Tuning a minibinder against a RelE/ParE family toxin

The target is a type II toxin-antitoxin system RelE/ParE family toxin from Aliihoeflea, possibly just one domain of it: MELDIFVAPAARDDLDNAARYLAQRNPQAAISLFQQFDHLVDLIRARPFMGPAVASIKFIDMRKATMPPYVVYYRVTESAIEIARILHHARESERQKL

The starting design is a 78-residue minibinder: GIKIKLKKGYLGEPYAVVEIYDDGEFIAQIFVVPEVKNPEPEYYSDDKEEVDKILEENKEEIKEAVKKAYELVEEALQ

Predicted structure:
């Protein structure tokens, strides 16, 4: 039985911003980002605990999975997988304050 | 076994993947990008204890592979 995927508003904004940045430089790159995101979501759905846990008191049960140059932060609940944020590697330290 | 693959990101930026196999079965991978200093493995098996054991048993070889992966990426950035 597969869990439902929920993309939080902040993660949707993150993905849209990343896609816009890439499309300005190469439209095919933005398409590839969406395709890779769909693929990563399928991997997470099949193996929800594949990503290492994020070491943070404020983000208990938060995990991360890499889609270079981005990191997808997600949480697994009893009923769903919530994609919480999608952040560039270079900005990871700024986002650890989530 | 351990395999290192050099790859290109969406805009051509290089990165590497260290792939970890046990008896030909893919069990984990480590993404190596220039900005991240201590990359963590992502598992491809639900048996976490077995993966942790294999990673620990091979940790020096994995460290060498990660070091080589960084070198390959840095060469590609030239």
């Amino acid at each position: 039985m597969e869990l439902d995927i929920f993309v939080a508003p902040a993660a949707r904004d993150d993905l849209d911003n990343a896609a816009r940045y890439l499309a300005q430089r190469n439209p095919q790159a933005a398409i590839s980002l969406f395709q890779q995101f769909d693929h990563l979501v399928d991997l997470i759905r099949a193996r929800p605990f594949m990503g290492p846990a994020v070491a943070s008191i404020k983000f208990i049960d938060m995990r991360k999975a890499t889609m270079p140059p981005y990191v997808v932060y997600y949480r697994v609940t009893e009923s769903a997988i919530e994609i919480a944020r999608i952040l560039h590697h270079a900005r990871e330290s700024e986002r650890q304050k989530l | 076994g351990i395999k290192i693959k050099l790859k290109k990101g969406y805009l051509g930026e290089p990165y590497a993947v260290v792939e970890i196999y046990d008896d030909g079965e893919f069990i984990a991978q480590i993404f190596v990008v220039p900005e991240v200093k201590n990359p963590e493995p992502e598992y491809y098996s639900d048996d976490k204890e077995e993966v942790d054991k294999i990673l620990e048993e091979n940790k020096e070889e994995i460290k060498e592979a990660v070091k080589k992966a960084y070198e390959l990426v840095e060469e590609a950035l030239q």

The site has a largely nonpolar patch, where the binder's Tyr10 rests against target Leu22, Ala29, Ser32, Leu33, Gln36, Pro69 and Tyr70. Nearby, the binder's second and third strands cover target Pro68, and a long binder loop runs past target His89, Thr66, Lys64, Met50 and Arg47.

All structures and binding effects here are evaluated in silico, and none is measured. Each mutant is built on and compared with the parent sequence, meaning the best design so far, and its mutations are kept only if it is predicted to do better.

1. E13L/V33H. The binder's Glu13, on the second strand, grazes target Pro69, while its loop residue Val33 packs against target His89. In silico, affinity declines relative to the parent sequence. The mutant has no reliable pose to inspect. Removing a charge at 13 or putting a polar ring at 33 could each be responsible.

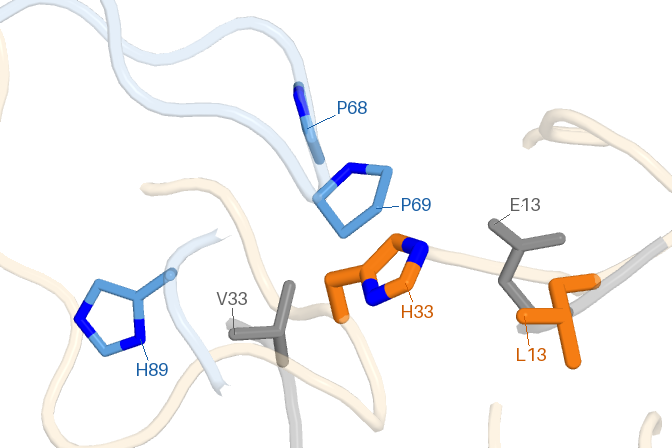
E13L/V33H near target Pro68, Pro69 and His89, with old side chains in gray, new ones in orange and target residues in blue. In every panel, a dashed line is a polar contact in that particular model; the discussion ignores those that don't recur across predictions.

2. L11T/S45N. Both are binder loop positions: Leu11 lies against target Leu22 and Arg25, and Ser45 just brushes target Arg47. This one is probably far looser than the parent sequence, and the model cannot place it with confidence. Threonine offers less nonpolar surface than leucine, a plausible cost, though the mutation at 45 may contribute.

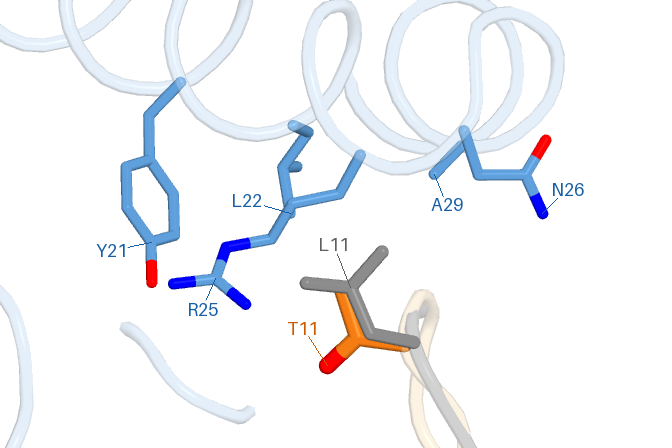
L11T among target Tyr21, Leu22, Arg25, Asn26 and Ala29.

3. L11V/E40N. Leu11 again gives up its place on target Leu22 and Arg25. The binder's loop residue Glu40 packs on target Pro52 and forms a salt bridge with Lys64. Modeling suggests a large loss of affinity, with no dependable pose. Valine has a shorter reach than leucine and asparagine cannot supply the salt bridge, so either could explain it.

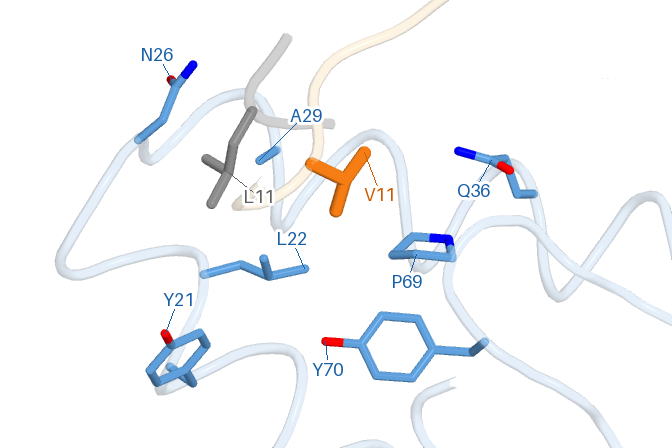
L11V with target Leu22, Ala29, Gln36, Pro69 and their neighbors.

4. E13Q. The binder's Glu13, with its light touch on target Pro69, becomes the matching amide. Computed affinity falls far below that of the parent sequence, and the binding mode is uncertain. So slight a contact does not explain this. Since glutamine is nearly the same size, I infer that the carboxylate itself matters.

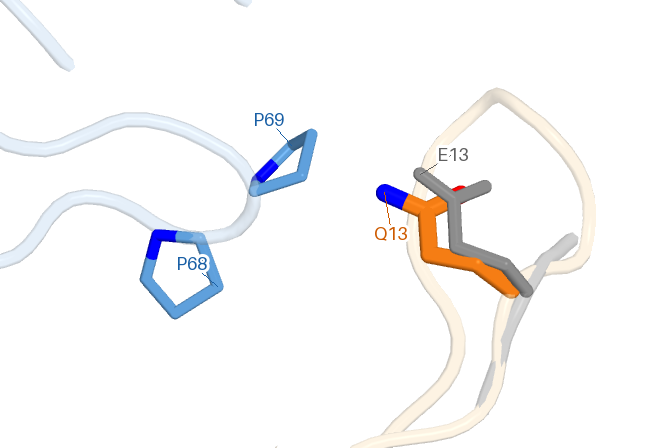
E13Q laid onto the parent sequence's pose, beside target Pro68 and Pro69.

5. E42Q. In the binder's long loop, Glu42 packs against target Ala65 and Thr66 and hydrogen-bonds to both the backbone and side chain of Thr66. The mutant is probably looser than the parent sequence and yields no trustworthy pose. A carboxylate accepts hydrogen bonds at both oxygens, whereas an amide turns one into a donor, which may suit Thr66 less well.

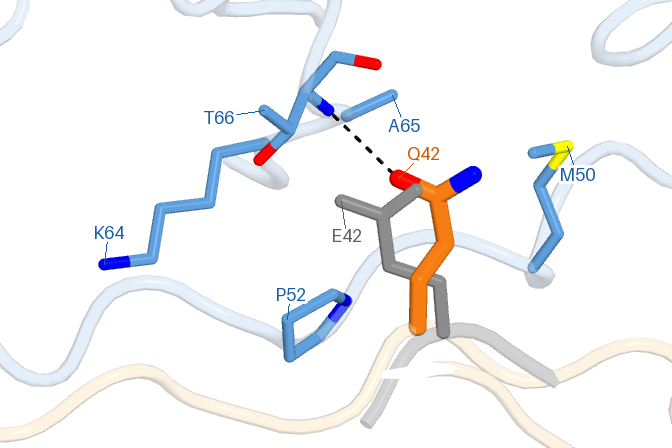
E42Q next to target Met50, Pro52, Lys64, Ala65 and Thr66.

6. F31N. Phe31, on the binder's third strand, covers target Thr66 and Pro68. Modeling suggests that the binder retains about the same affinity. Asn31 touches the same two residues, so a large hydrophobic ring seems unnecessary here. Phe31 stays in the parent sequence.

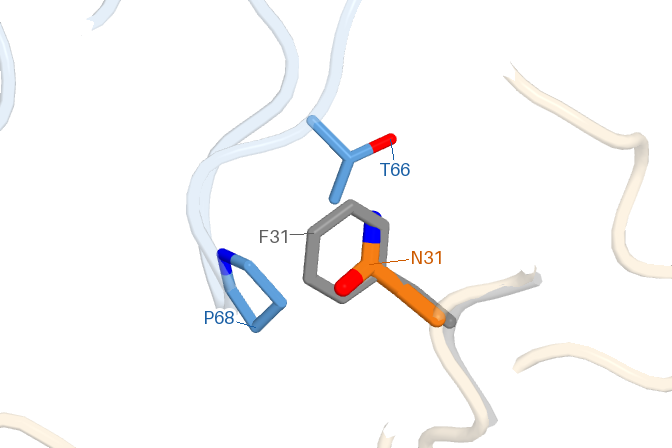
F31N against target Thr66 and Pro68.

7. E13D/E42I. This shortens the binder's Glu13, beside target Pro69, and replaces Glu42, the hydrogen-bond partner of target Thr66. In silico, affinity drops steeply, and no convincing pose emerges. Isoleucine's side chain cannot hydrogen-bond, which fits the E42Q result, but the shorter acid at 13 may share the blame.

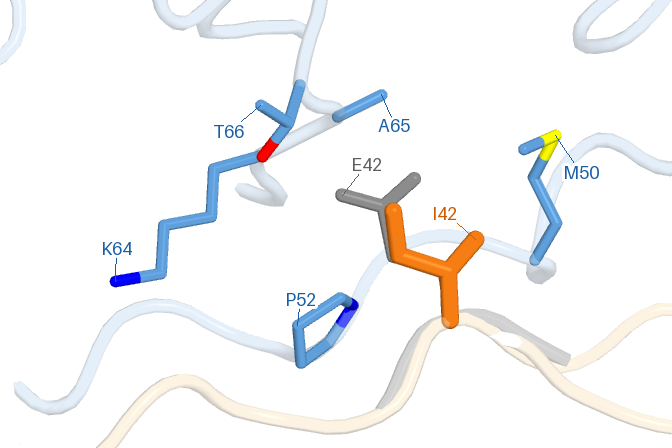
E42I laid onto the parent sequence's pose, near target Lys64, Ala65 and Thr66.

8. E13R/F31Y. The binder's Glu13, at the edge of target Pro69, reverses charge, and Phe31, on target Thr66 and Pro68, gains a hydroxyl. The prediction is looser binding than the parent sequence, without a settled pose. After E13Q, losing the acid is the obvious suspect, so this says little about tyrosine at 31.

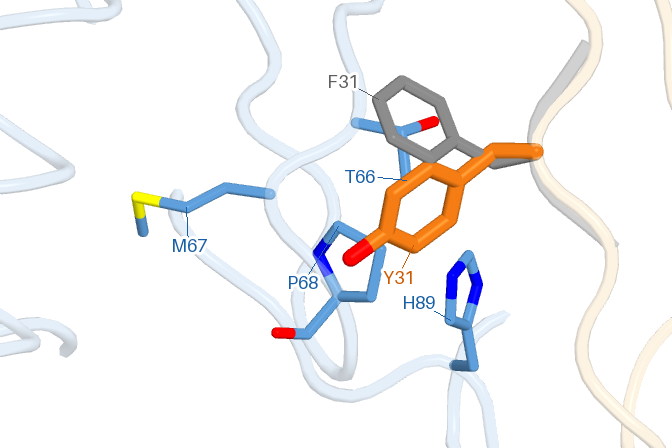
F31Y laid onto the parent sequence's pose, with target Thr66, Met67, Pro68 and His89.

9. V33M. The binder's Val33 packs only against target His89. Modeling suggests that the binder gains affinity. Met33 keeps that contact and also reaches target Thr66, Pro68 and Pro69. A longer, flexible, nonpolar side chain apparently covers surface that valine leaves open. V33M joins the parent sequence.

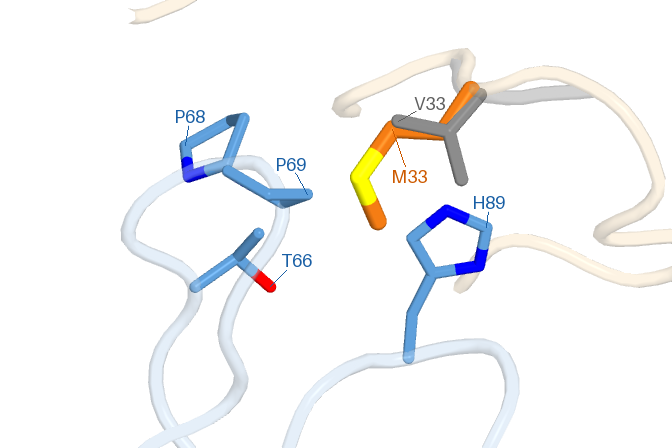
V33M among target Thr66, Pro68, Pro69 and His89.

10. L11A/F31T. Both binder side chains shrink: Leu11 on target Leu22 and Arg25, and Phe31 on target Thr66 and Pro68. Computed affinity declines relative to the parent sequence. Ala11 only skims Leu22, Thr31 keeps Thr66 but loses Pro68, and the binder's Tyr10 leaves target Tyr70. Binder Glu13 settles onto Pro69 and the Tyr44 backbone bonds to target Arg47, but these gains seem too small to offset the thinner packing.

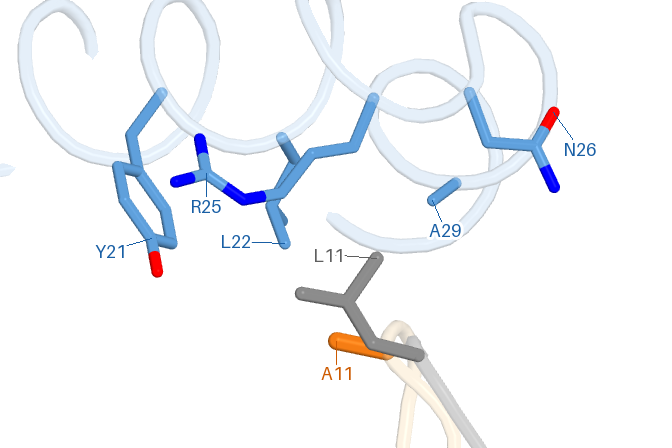
L11A facing target Tyr21, Leu22, Arg25, Asn26 and Ala29.

11. F31H/K48N. The binder's Phe31 sits on target Thr66 and Pro68. Its Lys48, in the helix, packs against target Phe49 and lies near the likewise positive Arg63. This pair is probably tighter than the parent sequence. His31 keeps both contacts, while Asn48 hydrogen-bonds to the backbone of Phe49. That bond and relief of charge repulsion are an attractive explanation, although neither mutation is tested alone. Both are carried forward.

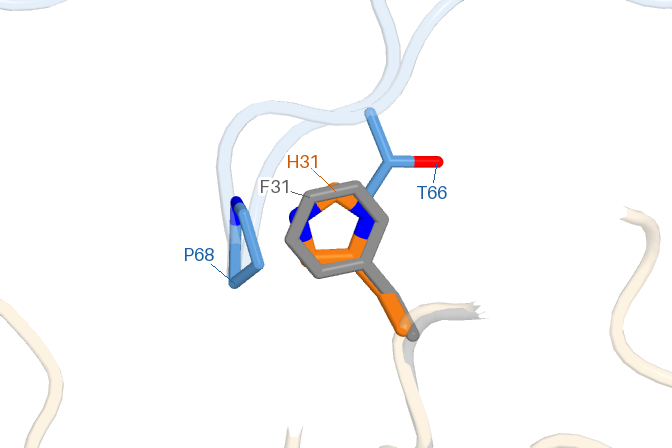
F31H over target Thr66 and Pro68.

12. L11I/Y44L. The binder's Leu11 contacts target Leu22 and Arg25, and its loop residue Tyr44 rests on target Leu43 and Met50. Modeling suggests a gain in affinity. Ile11 now packs against target Ala29, Ser32, Gln36 and Pro69, while the binder's Tyr10 leaves Leu22, Ser32 and Leu33. Leu44 keeps Leu43, loses Met50 and makes a backbone hydrogen bond to target Arg47. Binder Glu13 also packs on Pro69 and hydrogen-bonds to target His88 and His89.

The loop around position 11 appears to reseat, and the gain may come from that rearrangement as much as from either side chain. Isoleucine is β-branched like threonine and valine, so their trouble, if it arose at 11, is more likely size than branching. Both mutations enter the parent sequence.

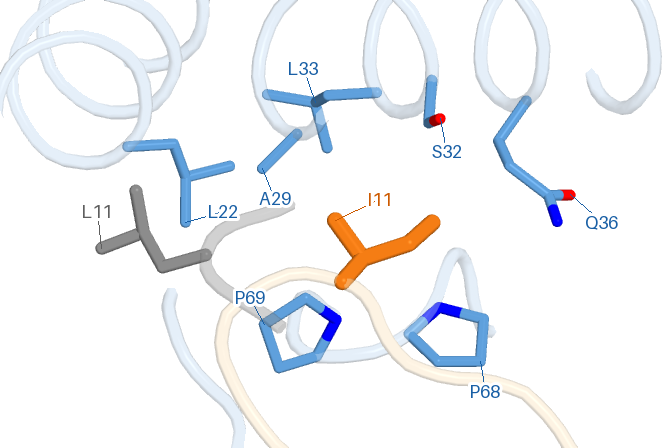
L11I with the old binder laid onto the new pose, near target Leu22, Ala29, Ser32, Gln36 and Pro69.

13. D23N. The binder's Asp23 is in a loop and makes no lasting contact with the target. In silico, affinity is on par with the parent sequence. Asn23 makes none either, which presumably is why the charge matters so little. The mutation is not kept.

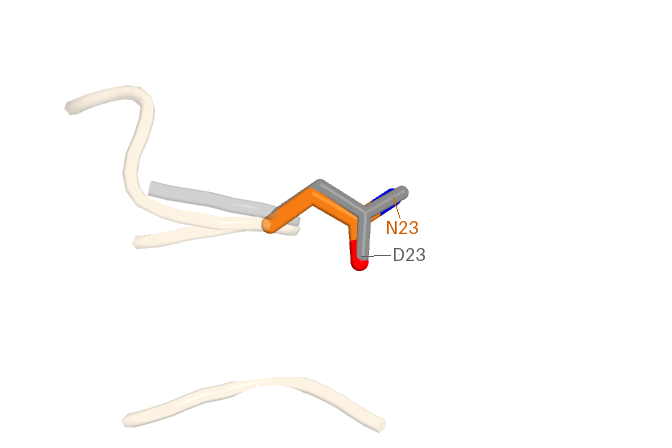
D23N, with no target residue close enough to be drawn.

14. E13D/L44F. The binder's Glu13 now packs on target Pro69 and bonds to His88 and His89, while Leu44 touches target Leu43 and bonds through its backbone to Arg47. The mutant is probably much looser than the parent sequence. Asp13 holds only His88. Phe44 packs on Leu43 and Met50 but lacks the Arg47 bond, and binder Tyr15 loses its hydrogen bond to target Gln36. New packing of binder Pro34 on His89 and Tyr43 on Met50 apparently cannot compensate. Aspartate looks too short to span both histidines, though Phe44 may also disturb the fit.

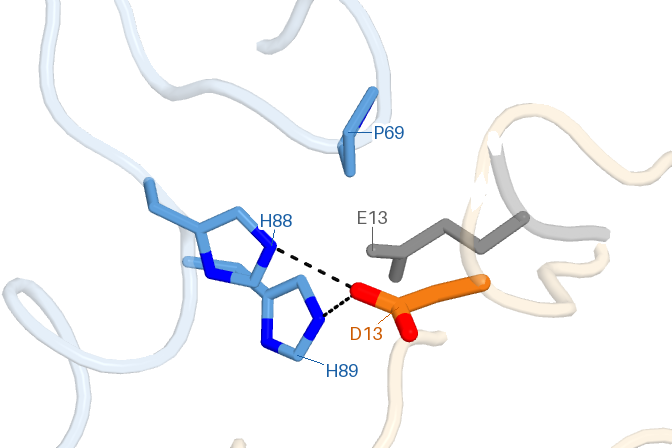
E13D beside target Pro69, His88 and His89.

15. M33E/L44Y. The binder's Met33 covers target Thr66, Pro68, Pro69 and His89, and Leu44, on target Leu43, reverts to tyrosine. Modeling suggests a severe loss of affinity and offers no firm pose. Tyr44 is present in earlier parent sequences, so I mainly suspect the charge placed against two prolines, though the effects are not separated.

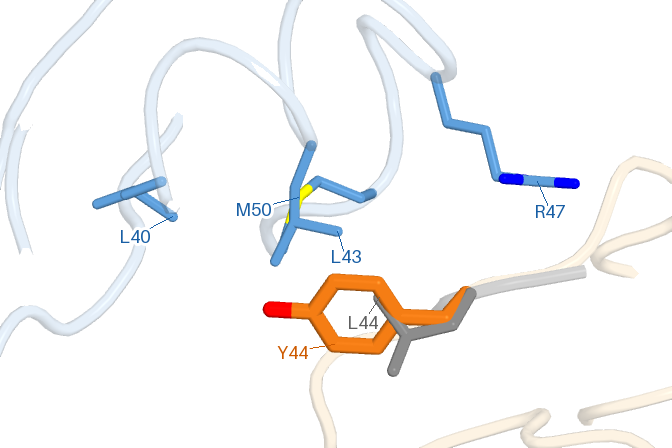
L44Y laid onto the parent sequence's pose, near target Leu40, Leu43, Arg47 and Met50.

16. K68R. Lys68, in the binder's helix, has no persistent target contact. Computed affinity matches that of the parent sequence. Arg68 keeps the charge and also stays clear of the interface, so little change is expected. Lysine stays.

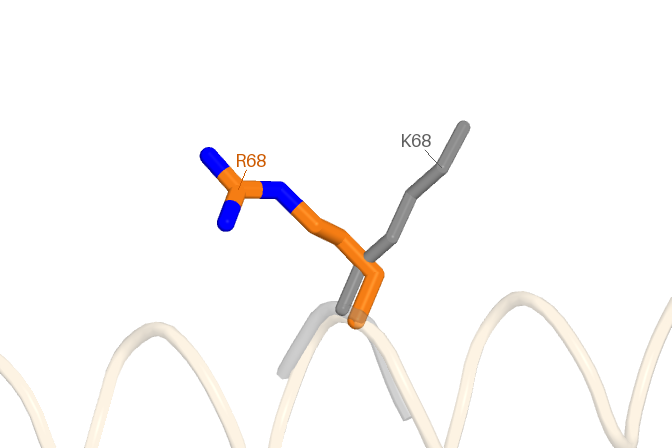
K68R, with no target residue near enough to show.

17. E13R/E40G. Two binder acids are replaced: Glu13, on target Pro69, His88 and His89, and Glu40, on target Pro52 and Lys64. The result is probably far looser than the parent sequence, with no credible pose. Arginine cannot accept hydrogen bonds as glutamate does, and glycine removes the salt bridge while making the loop more flexible. Both could contribute.

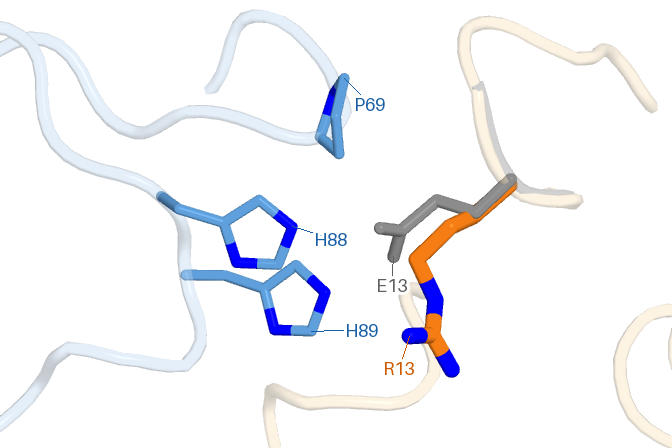
E13R laid onto the parent sequence's pose, by target Pro69, His88 and His89.

The best design is mutant 12, which carries L11I/F31H/V33M/Y44L/K48N relative to the start. It is predicted to bind far better than the starting design, with a confidently modeled interface: GIKIKLKKGYIGEPYAVVEIYDDGEFIAQIHVMPEVKNPEPEYLSDDNEEVDKILEENKEEIKEAVKKAYELVEEALQ

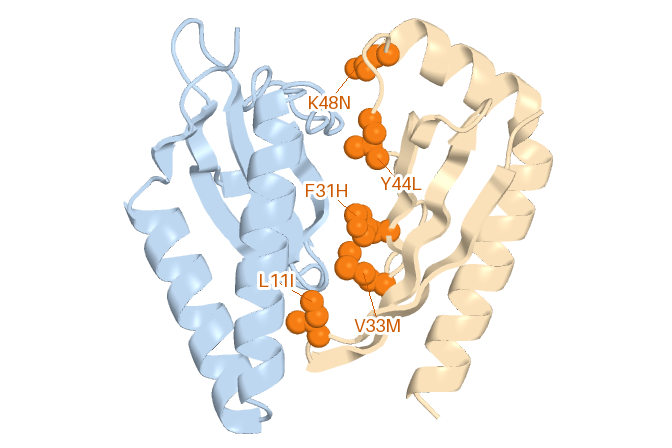
The final complex, with the target in pale blue, the binder in pale orange and the side chains that differ from the start as orange spheres.

For this target, the predictions favor substantial nonpolar side chains at binder positions 11 and 33: isoleucine against target Ala29, Ser32, Gln36 and Pro69, and methionine across Thr66, Pro68, Pro69 and His89. Position 31 tolerates phenylalanine, asparagine or histidine, all of which reach both Thr66 and Pro68. Binder Tyr15 adds packing on Pro68 and a hydrogen bond to Gln36.

They also favor three binder glutamates: Glu13 for target His88 and His89, Glu42 for Thr66, and Glu40 for Lys64, although Glu40 is never mutated alone. Further along, binder Tyr43 pairs backbones with target Met50, Leu44 packs on Leu43, Asp46 forms a salt bridge with Arg47, and a neutral Asn48 bonds to the Phe49 backbone.

The predictions argue most directly against replacing Glu13 or Glu42, even with glutamine. On evidence from double mutants only, they also disfavor small residues at 11, polar or charged ones at 33, and possibly a positive charge at 48 near target Arg63. Conservative mutations away from the interface, at 23 and 68, bring no predicted benefit.